The target is the twitching motility protein PilT: MRVLLDTHTFLWWISNDTRLSSRALEVISNGNNELLLSAASGWEIAIKVRLGRLQLPYEPERFIPEQLVINAIQSLPIKISHALHTYSLPIYHRDPFDRIIIAQAQLEGLPILTSDPQIAKYKVEIIW

The starting antibody Fv, numbered sequentially along each chain, is: VH: EVQLVQSGAEVKKPGESLKISCKGSGYTFTQYYIGWVRQMPGKGLEWMGIIFAYSSFTRYSPSFQGQVTISADKSISTAYLQWSSLKASDTAMYYCARTRWLPFKGLIFDYWGQGTLVTVSS VL: QSVLTQPPSVSGAPGQRVTISCTGSSSNIAGGASVHWYQQLPGTAPKLLIYGNNKRPSGVPDRFSGSKSGTSASLAITGLQSEDEADYYCQSSDNKNYIQVFGGGTKLTVL

Predicted starting complex, target first:
């Protein structure tokens, strides 16, 4: 299956964090699944690194693509239709990166691999 | 059971080359960084640099860039620190440390080798 | 370049509380980077004591605690014991240059 990772799930996977559920580990470890990371997550990472809220071993432009290759994760570009679809989302929370990820999941028919209870409020399939 | 075992003490003369080793066991070597730390006699800890064991990507402290080479052989779970031409000022204890990346907390040195004493004198 | 500032020494009597400060700059602690602490007993390798400002690894007694505020961090040791006599180092990341920075170290003497 094709699965969209939220930003925290991606970071937890590539850092070997124990907060991943057993179900999430099964999905990510299954070589038959296609794992996707939104360009919105890349943007969120870049902002948080610059703000000092996220710390990487080296520059995000080198580190993140390296991790995508190592972990066989495909990038999911943002289309203008994804961005505009956020207008139609109910306002359960304000995180613009989450709202773009949710919009992409709805329009592309993707489940989201996330533990975030805010994302679970939306009409998307959640895996955790 | 995580262990980092370093090569034995070295006594060298100025101008000689040297390569010291750090062998990791009890964990998946390629999932972590190895950092090198110098401690001159009676002085504090100085970060020299890190290597990511999977890709061999290295980052050096500016004070050590061009002074040493950090490398790894992932097939034998071993990191190396080497000098092409030792100076008397290289006399120090050298530690390797397993370096764990925590996205919201940074890099930590969670397990340390026993150290390798390098003495450079004429 | 970036150096974390620690007092060179602190002392306390058995059973007392001592604190060790670690002060940084906008490129590290003041810029949001976490602070980590290491204990080096005489003649031994350093050991991770506190990470992420205030987290204890398994096996570290709860009389060791850490905190961070603004430009500085603090290591507190309560119920001071003679075996706590060691050198203590803080460490943080320089997110601008992607390097690691240690403090100069603090020698703790138990009186």
């Amino acid at each position: 299956m094709r699965v969209l990772l939220d930003t925290h799930t991606f970071l937890w996977w590539i850092s070997n964090d124990t907060r991943l559920s057993s179900r999430a580990l099964e999905v990510i470890s299954n070589g038959n699944n296609e794992l996707l990371l939104s360009a919105a997550s890349g943007w969120e990472i870049a902002i948080k690194v610059r703000l000092g809220r996220l710390q990487l071993p080296y520059e995000p432009e080198r580190f993140i693509p390296e991790q995508l290759v190592i972990n066989a994760i495909q990038s999911l570009p943002i289309k203008i239709s994804h961005a505009l679809h956020t207008y139609s989302l109910p306002i359960y929370h304000r995180d613009p990166f989450d709202r773009i990820i949710i919009a992409q999941a709805q329009l592309e028919g993707l489940p989201i691999l996330t533990s975030d209870p805010q994302i679970a409020k939306y009409k998307v399939e959640i895996i955790w | 059971e995580v262990q980092l075992v370093q090569s034995g003490a070295e006594v060298k003369k100025p101008g000689e080359s040297l390569k010291i080793s750090c062998k990791g066991s009890g964990y998946t070597f390629t999932q972590y960084y190895i950092g090198w730390v110098r401690q001159m006699p009676g002085k504090g800890l100085e970060w020299m640099g890190i290597i990511f064991a999977y890709s061999s990507f290295t980052r050096y402290s500016p004070s050590f860039q061009g002074q040493v080479t950090i490398s790894a052989d992932k097939s034998i779970s071993t990191a190396y620190l080497q000098w092409s031409s030792l100076k008397a000022s290289d006399t120090a204890m050298y530690y390797c440390a397993r370096t764990r990346w925590l996205p919201f907390k940074g890099l930590i040195f969670d397990y340390w080798g026993q150290g390798t004493l390098v003495t450079v004198s004429s | 370049q970036s150096v974390l500032t620690q007092p060179p020494s602190v002392s306390g009597a058995p059973g007392q509380r001592v604190t060790i400060s670690c002060t940084g700059s906008s490129s590290n602690i003041a810029g949001g980077a976490s602070v980590h602490w290491y204990q080096q007993l005489p003649g031994t390798a350093p050991k991770l004591l506190i990470y992420g400002n205030n987290k204890r690894p398994s096996g570290v007694p709860d009389r060791f605690s850490g905190s961070k505020s603004g430009t500085s961090a603090s290591l507190a040791i309560t119920g001071l014991q003679s075996e706590d006599e060691a050198d203590y180092y803080c460490q943080s990341s320089d997110n601008k240059n992607y390097i690691q920075v240690f403090g100069g170290g603090t020698k703790l003497t138990v009186l």

All structures and binding outcomes described here are computed predictions, not measurements.

## Design 1

When heavy glutamine 31 to glycine and heavy phenylalanine 104 to glycine are introduced into the starting Fv, the first baseline, predicted binding is weakened. In CDR-H3, Phe104 lies against target His8, Leu11 and Leu54, whereas glycine only grazes Leu54 and Gln55. In CDR-H1, position 31 loses a faint contact with target Asn16. Lost hydrophobic packing is the likelier cause, although the substitutions are not tested separately. Neither is kept.

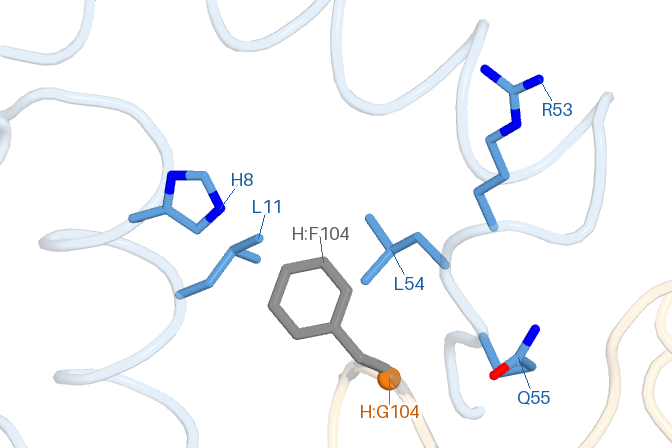
Heavy phenylalanine 104 to glycine, with the old side chain in gray, the new residue in orange and target residues, including His8, Leu11 and Leu54, in blue. Dashes in these pictures mark polar contacts in a single prediction; the text follows the consensus of the predictions, so the two can differ.

## Design 2

After heavy glycine 106 to arginine and light serine 34 to proline, the Fv is predicted to hold the target far more loosely than the baseline does. The original residues, in CDR-H3 and CDR-L1, both brush target Gln55. The variant cannot be placed reliably on the target, so its contacts are unknown. Replacing a flexible glycine or introducing a rigid proline could distort a loop. The baseline stands.

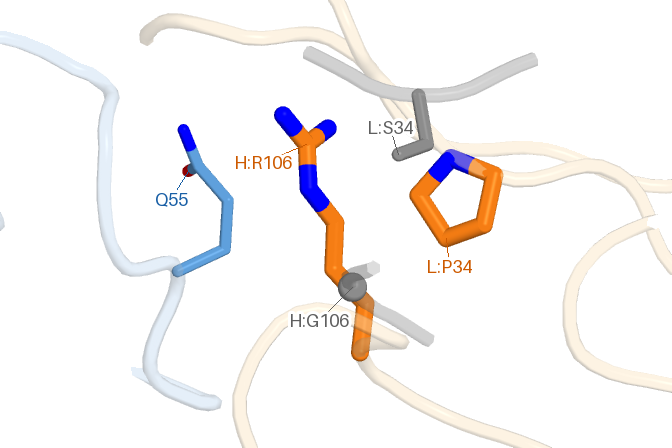
Heavy glycine 106 to arginine and light serine 34 to proline, with target Gln55.

## Design 3

With heavy lysine 105 to isoleucine in place, predicted binding rises. This CDR-H3 position makes only glancing contact with target Gln55 before and after, so the contacts do not explain the gain. Removing the charge or stiffening the loop with a branched side chain may help. This design becomes the baseline.

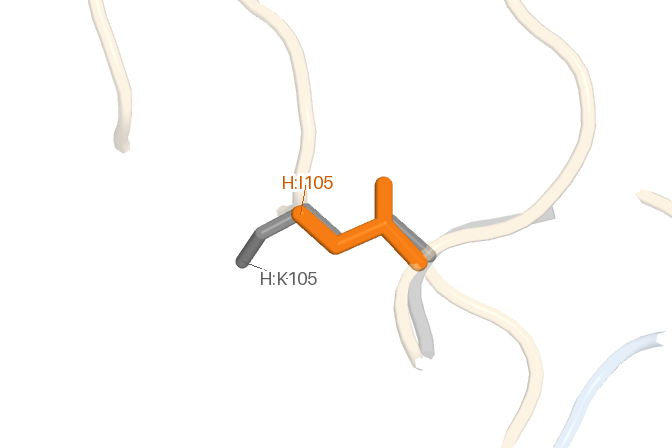
Heavy lysine 105 to isoleucine, with no target residue close enough to be drawn.

## Design 4

Heavy tryptophan 101 to lysine is predicted to weaken binding. The CDR-H3 tryptophan nestles among target Ile14, Ser15, Leu56, Pro57 and Phe63 and hydrogen bonds to the Gln55 backbone. Lysine merely skims target Ile14, Ser15 and Gln67. A flexible, charged side chain probably fills this largely nonpolar pocket poorly, and new contacts from heavy Tyr33 to target Tyr58 and heavy Phe52 to target Glu66 do not compensate. The substitution is dropped.

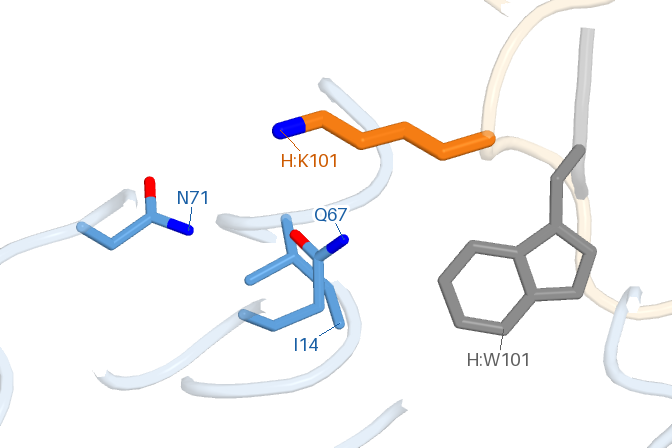
Heavy tryptophan 101 to lysine, with the old binder laid onto the new pose near target Ile14, Gln67 and Asn71.

## Design 5

When heavy leucine 102 to glutamate, heavy isoleucine 105 to lysine and light isoleucine 99 to tyrosine are modeled, the stability of the complex is essentially unaffected. In CDR-H3, Glu102 gains a marginal contact with target Gln55, and position 105 keeps its own. Light position 99, in CDR-L3, has no lasting target contact either way, although neighboring light Tyr98 now meets target Val49. Since Lys105 alone is less favorable than isoleucine, the other substitutions may offset its return. The baseline is unchanged.

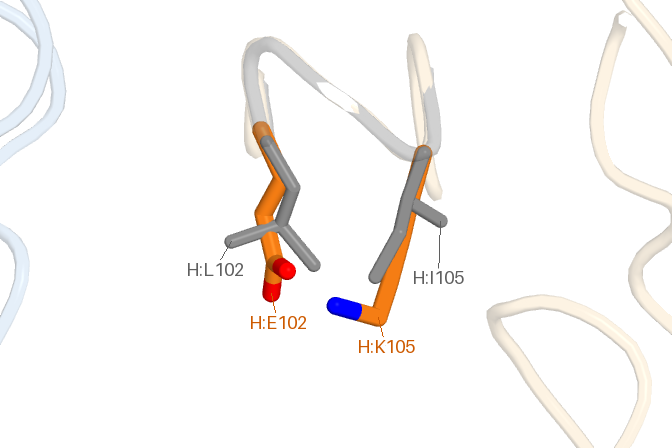
Heavy isoleucine 105 to lysine and leucine 102 to glutamate, with no target residue near enough to be drawn.

## Design 6

Introducing heavy tyrosine 54 to methionine and heavy proline 103 to valine into the baseline weakens predicted binding. In CDR-H2, methionine rests on target Ile70 as tyrosine does. In CDR-H3, valine retains the contact with target Leu11 but loses proline's packing against Ser15 and its main-chain hydrogen bond with Gln55. This suggests position 103 as the cause, without excluding position 54. Neither substitution is retained.

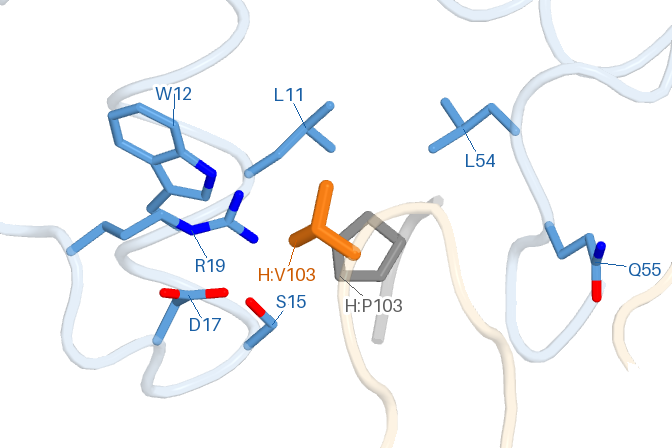
Heavy proline 103 to valine, near target Leu11, Ser15 and Gln55.

## Design 7

After heavy phenylalanine 52 to tyrosine and heavy phenylalanine 104 to proline, the Fv is expected to grip the target more tightly than the baseline does. Tyr52, in CDR-H2, stays in loose contact with target Gln67 and Ile70 and also brushes Tyr58. Pro104 gives up target His8, keeps Leu54 and forms a main-chain hydrogen bond with Gln55, while heavy Pro103 loses its equivalent bond. Heavy Ser55 also loses its hydrogen bond to target Glu66, and light Tyr98 its packing against target Pro57.

Consecutive prolines may hold CDR-H3 in a favorable shape, though the gain cannot be assigned to either substitution. Both enter the baseline.

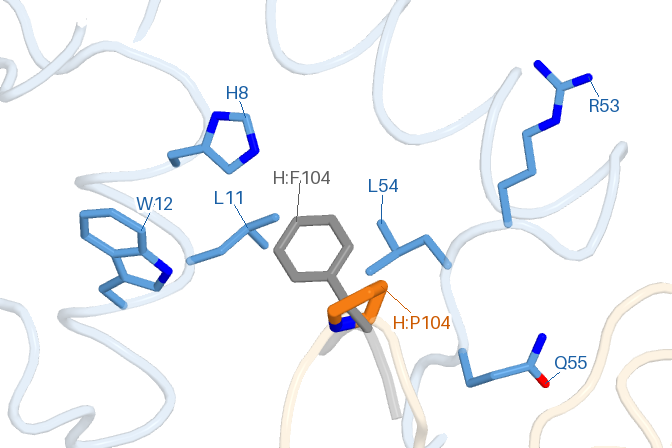
Heavy phenylalanine 104 to proline, near target His8, Leu54 and Gln55.

## Design 8

With heavy arginine 59 to glutamine and light tyrosine 98 to arginine in place, predicted binding falls sharply. Arg59, in CDR-H2, forms a salt bridge with target Glu59, whereas glutamine only grazes Pro57, Tyr58 and Glu59. Light Tyr98 lies against target Tyr58 and Glu59, whereas arginine makes tenuous contact with Val49, Leu56 and Tyr58. This target loop thus loses both a charge partner and an aromatic partner. The pair is discarded.

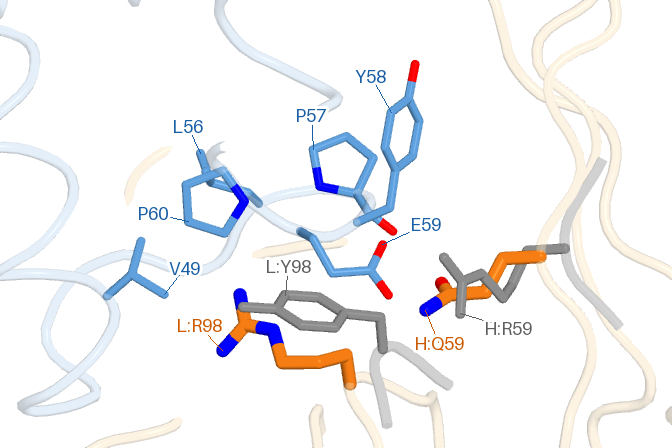
Light tyrosine 98 to arginine and heavy arginine 59 to glutamine, near target Val49, Tyr58 and Glu59.

## Design 9

Heavy arginine 59 to serine is predicted to leave binding about the same. Serine trades the salt bridge with target Glu59 for packing against Tyr58. Other CDR-H2 contacts shift: heavy Tyr52 and Ser55 settle on target Ile70, and heavy Phe57 leaves target Tyr58 and Arg62 for Glu66. The salt bridge therefore appears replaceable, which suggests that light Arg98 contributes to the loss in design 8. The baseline keeps heavy Arg59.

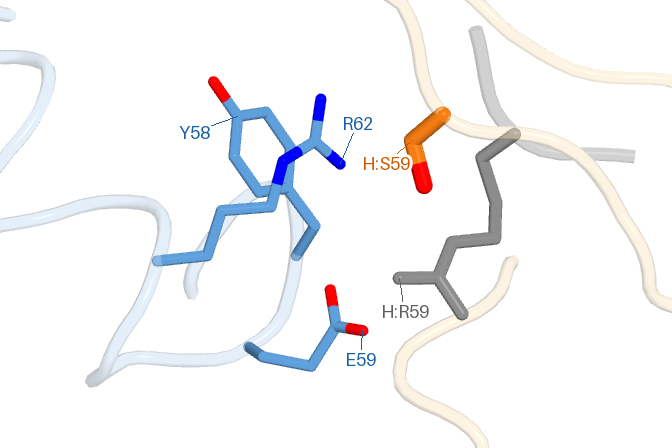
Heavy arginine 59 to serine, near target Tyr58, Glu59 and Arg62.

## Design 10

When heavy tyrosine 33 to methionine and light serine 93 to threonine are modeled, the complex is destabilized. In CDR-H1, methionine preserves the packing against target Pro57 and adds Tyr58. In CDR-L3, threonine skims target Gln55 just as serine does. Heavy Tyr52 even gains a hydrogen bond to target Gln67, so the contacts do not account for the decline. Neither substitution is kept.

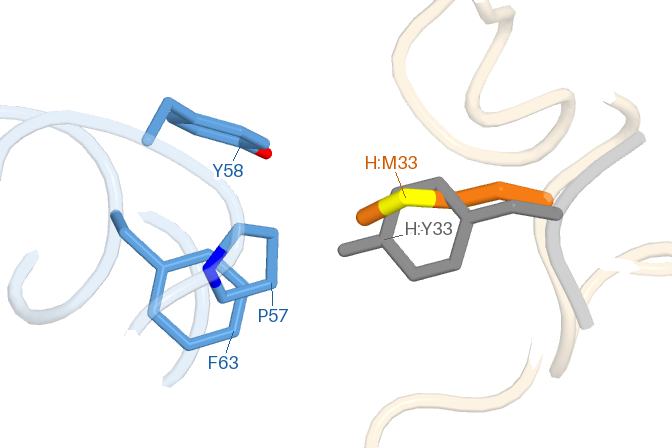
Heavy tyrosine 33 to methionine, near target Pro57, Tyr58 and Phe63.

## Design 11

When heavy arginine 59 to serine, heavy tryptophan 101 to phenylalanine and light tyrosine 98 to phenylalanine are introduced, predicted binding is improved. Heavy Phe101 loses tryptophan's contact with target Leu11 and its hydrogen bond to Gln55, but still sits among Ile14, Ser15, Leu56, Pro57 and Phe63. Light Phe98 keeps target Tyr58 and Glu59 and adds Val49 and Pro60, nonpolar residues that may suit a ring without a hydroxyl. Heavy Ser59 brings the same CDR-H2 rearrangement as in design 9.

Because serine alone is neutral, the gain probably involves one or both phenylalanines. All three substitutions enter the baseline.

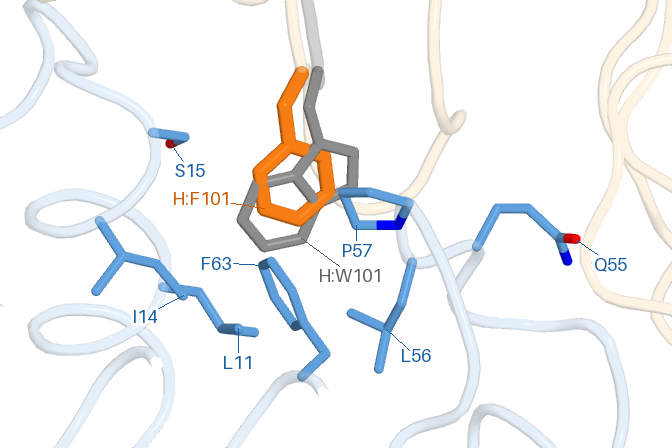
Heavy tryptophan 101 to phenylalanine, among target Ile14, Ser15, Leu56, Pro57 and Phe63.

## Design 12

After heavy phenylalanine 57 to tryptophan and heavy proline 103 to phenylalanine, the modeled Fv holds the target much more loosely than the baseline does. Position 57 moves from target Glu66 and Ile70 to Tyr58 and Arg62. Heavy Tyr52 and Ser55 also release target Ile70, and heavy Thr58 loses its backbone hydrogen bond to target Arg62. Phe103 keeps target Leu11 and loses Ser15, while adding His8, Trp12, Leu54 and a backbone hydrogen bond to Arg19. Despite their new contacts, the larger rings may displace the loops. Both are rejected.

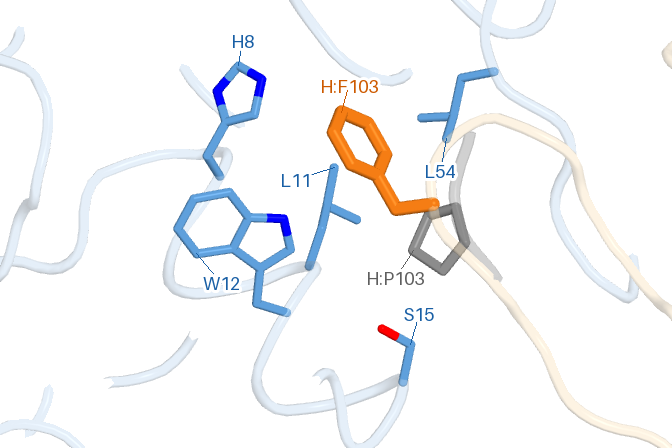
Heavy proline 103 to phenylalanine, near target His8, Leu11, Trp12, Ser15 and Leu54.

## Design 13

With light serine 93 to alanine in place, predicted binding stays level. Serine rests against target Gln55, which alanine scarcely reaches. Neither that packing nor the hydroxyl seems to contribute much. The baseline retains serine.

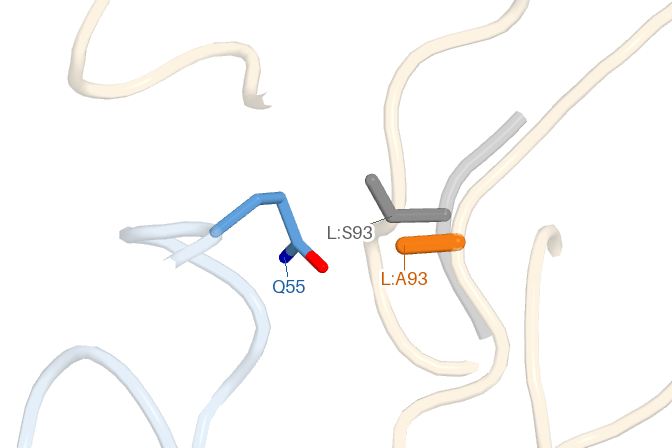
Light serine 93 to alanine, beside target Gln55.

## Design 14

Heavy tyrosine 33 to glutamate together with heavy isoleucine 50 to valine is predicted to weaken binding greatly. Position 33 loses its packing against target Pro57, and position 50, in CDR-H2, its slight contact with Pro57 and Tyr58. Neither new residue engages the target consistently, and heavy Gln31 lets go of target Asn16. A carboxylate is plausibly a poor partner for the nonpolar proline ring, though the shorter valine may also matter. The baseline stands.

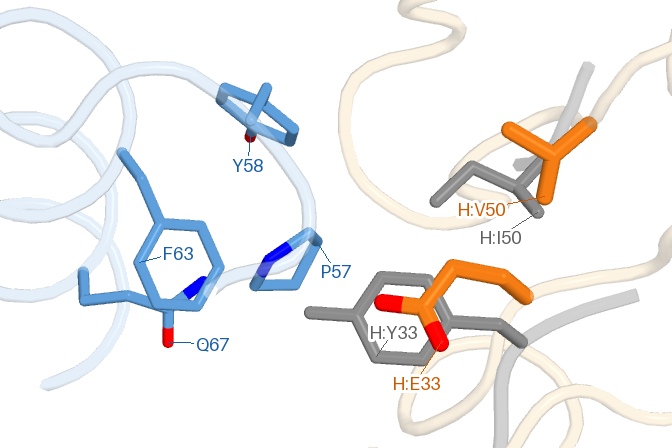
Heavy tyrosine 33 to glutamate and isoleucine 50 to valine, with target Pro57, Tyr58, Phe63 and Gln67.

## Design 15

When light alanine 33 to arginine and light phenylalanine 98 to tyrosine are modeled, the complex becomes less stable. In CDR-L1, arginine firms up alanine's faint contacts with target Gly52 and Gln55 and hydrogen bonds to the Val49 backbone. Light Tyr98, however, lacks phenylalanine's packing against target Val49. Heavy Pro103 and Pro104 lose target Leu11 and Leu54, respectively, and the main-chain bond with target Gln55 shifts back to heavy Pro103. These losses may outweigh the arginine's contacts. Neither substitution is adopted.

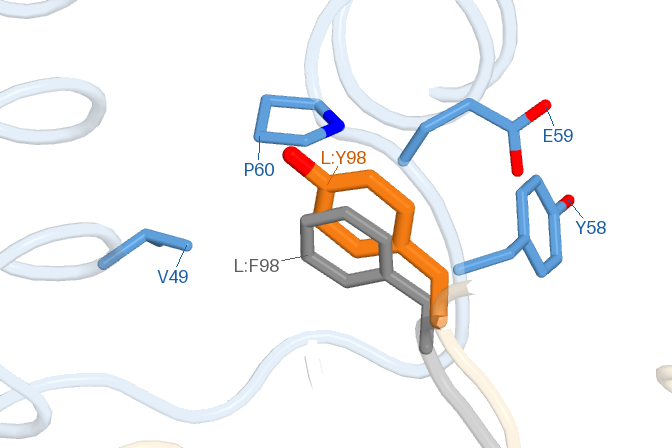
Light phenylalanine 98 to tyrosine, near target Val49, Tyr58, Glu59 and Pro60.

## Design 16

Introducing heavy tyrosine 52 to glutamine, heavy proline 103 to leucine and heavy proline 104 to valine severely weakens predicted binding. Gln52 maintains the contact with target Ile70. Leu103 keeps target Leu11 but exchanges Ser15 for Leu54. Val104 loses the main-chain hydrogen bond and only brushes target Arg53, Leu54 and Gln55. Removing both prolines probably loosens CDR-H3, although no substitution is isolated. The baseline is retained.

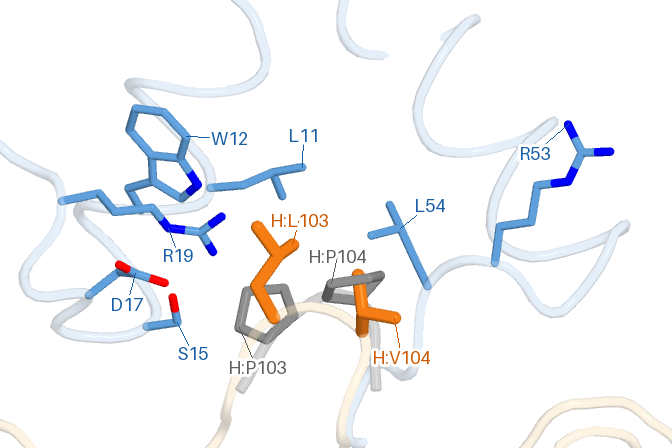
Heavy proline 103 to leucine and proline 104 to valine, near target Leu11, Ser15, Arg53 and Leu54.

## Final design and target preferences

Design 11 ranks best overall, with a confidently modeled interface and far better predicted binding than the start. It carries heavy Tyr52, Ser59, Phe101, Pro104 and Ile105, and light Phe98.

Its sequence is: VH: EVQLVQSGAEVKKPGESLKISCKGSGYTFTQYYIGWVRQMPGKGLEWMGIIYAYSSFTSYSPSFQGQVTISADKSISTAYLQWSSLKASDTAMYYCARTRFLPPIGLIFDYWGQGTLVTVSS VL: QSVLTQPPSVSGAPGQRVTISCTGSSSNIAGGASVHWYQQLPGTAPKLLIYGNNKRPSGVPDRFSGSKSGTSASLAITGLQSEDEADYYCQSSDNKNFIQVFGGGTKLTVL

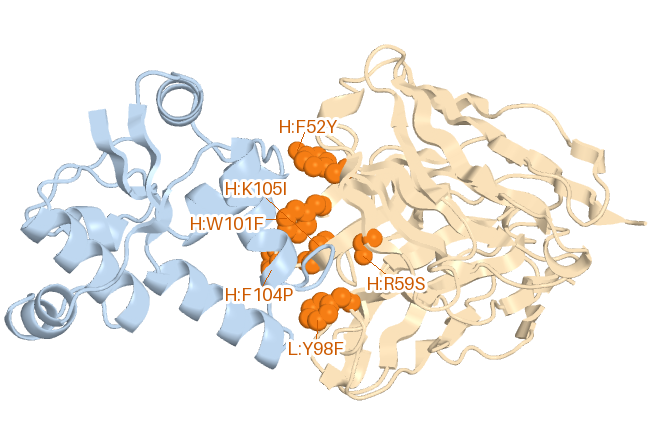
The final complex, with the target in pale blue, the binder in pale orange and side chains that differ from the start as orange spheres.

The predictions favor a largely nonpolar interface built around the target loop from Leu54 to Glu59 and the adjacent helices. They favor an aromatic ring at heavy 101, in the pocket lined by target Ile14, Leu56, Pro57 and Phe63, along with phenylalanine at light 98 against target Val49, Tyr58 and Pro60, and tyrosine at heavy 33 against target Pro57. The preferred CDR-H3 has Pro103 on target Leu11 and Ser15, Pro104 on target Leu54 and bonded to the Gln55 backbone, and isoleucine rather than lysine at 105. In CDR-H2, heavy Tyr52, Tyr54, Ser55 and Phe57 gather around target Ile70, and serine at heavy 59 serves about as well as a salt-bridging arginine.

The predictions disfavor lysine at heavy 101. On the less direct evidence of combined substitutions, they also disfavor glutamate at heavy 33, arginine at light 98, bulkier replacements for heavy Pro103, glycine or valine at heavy 104, and heavy Arg106 paired with light Pro34.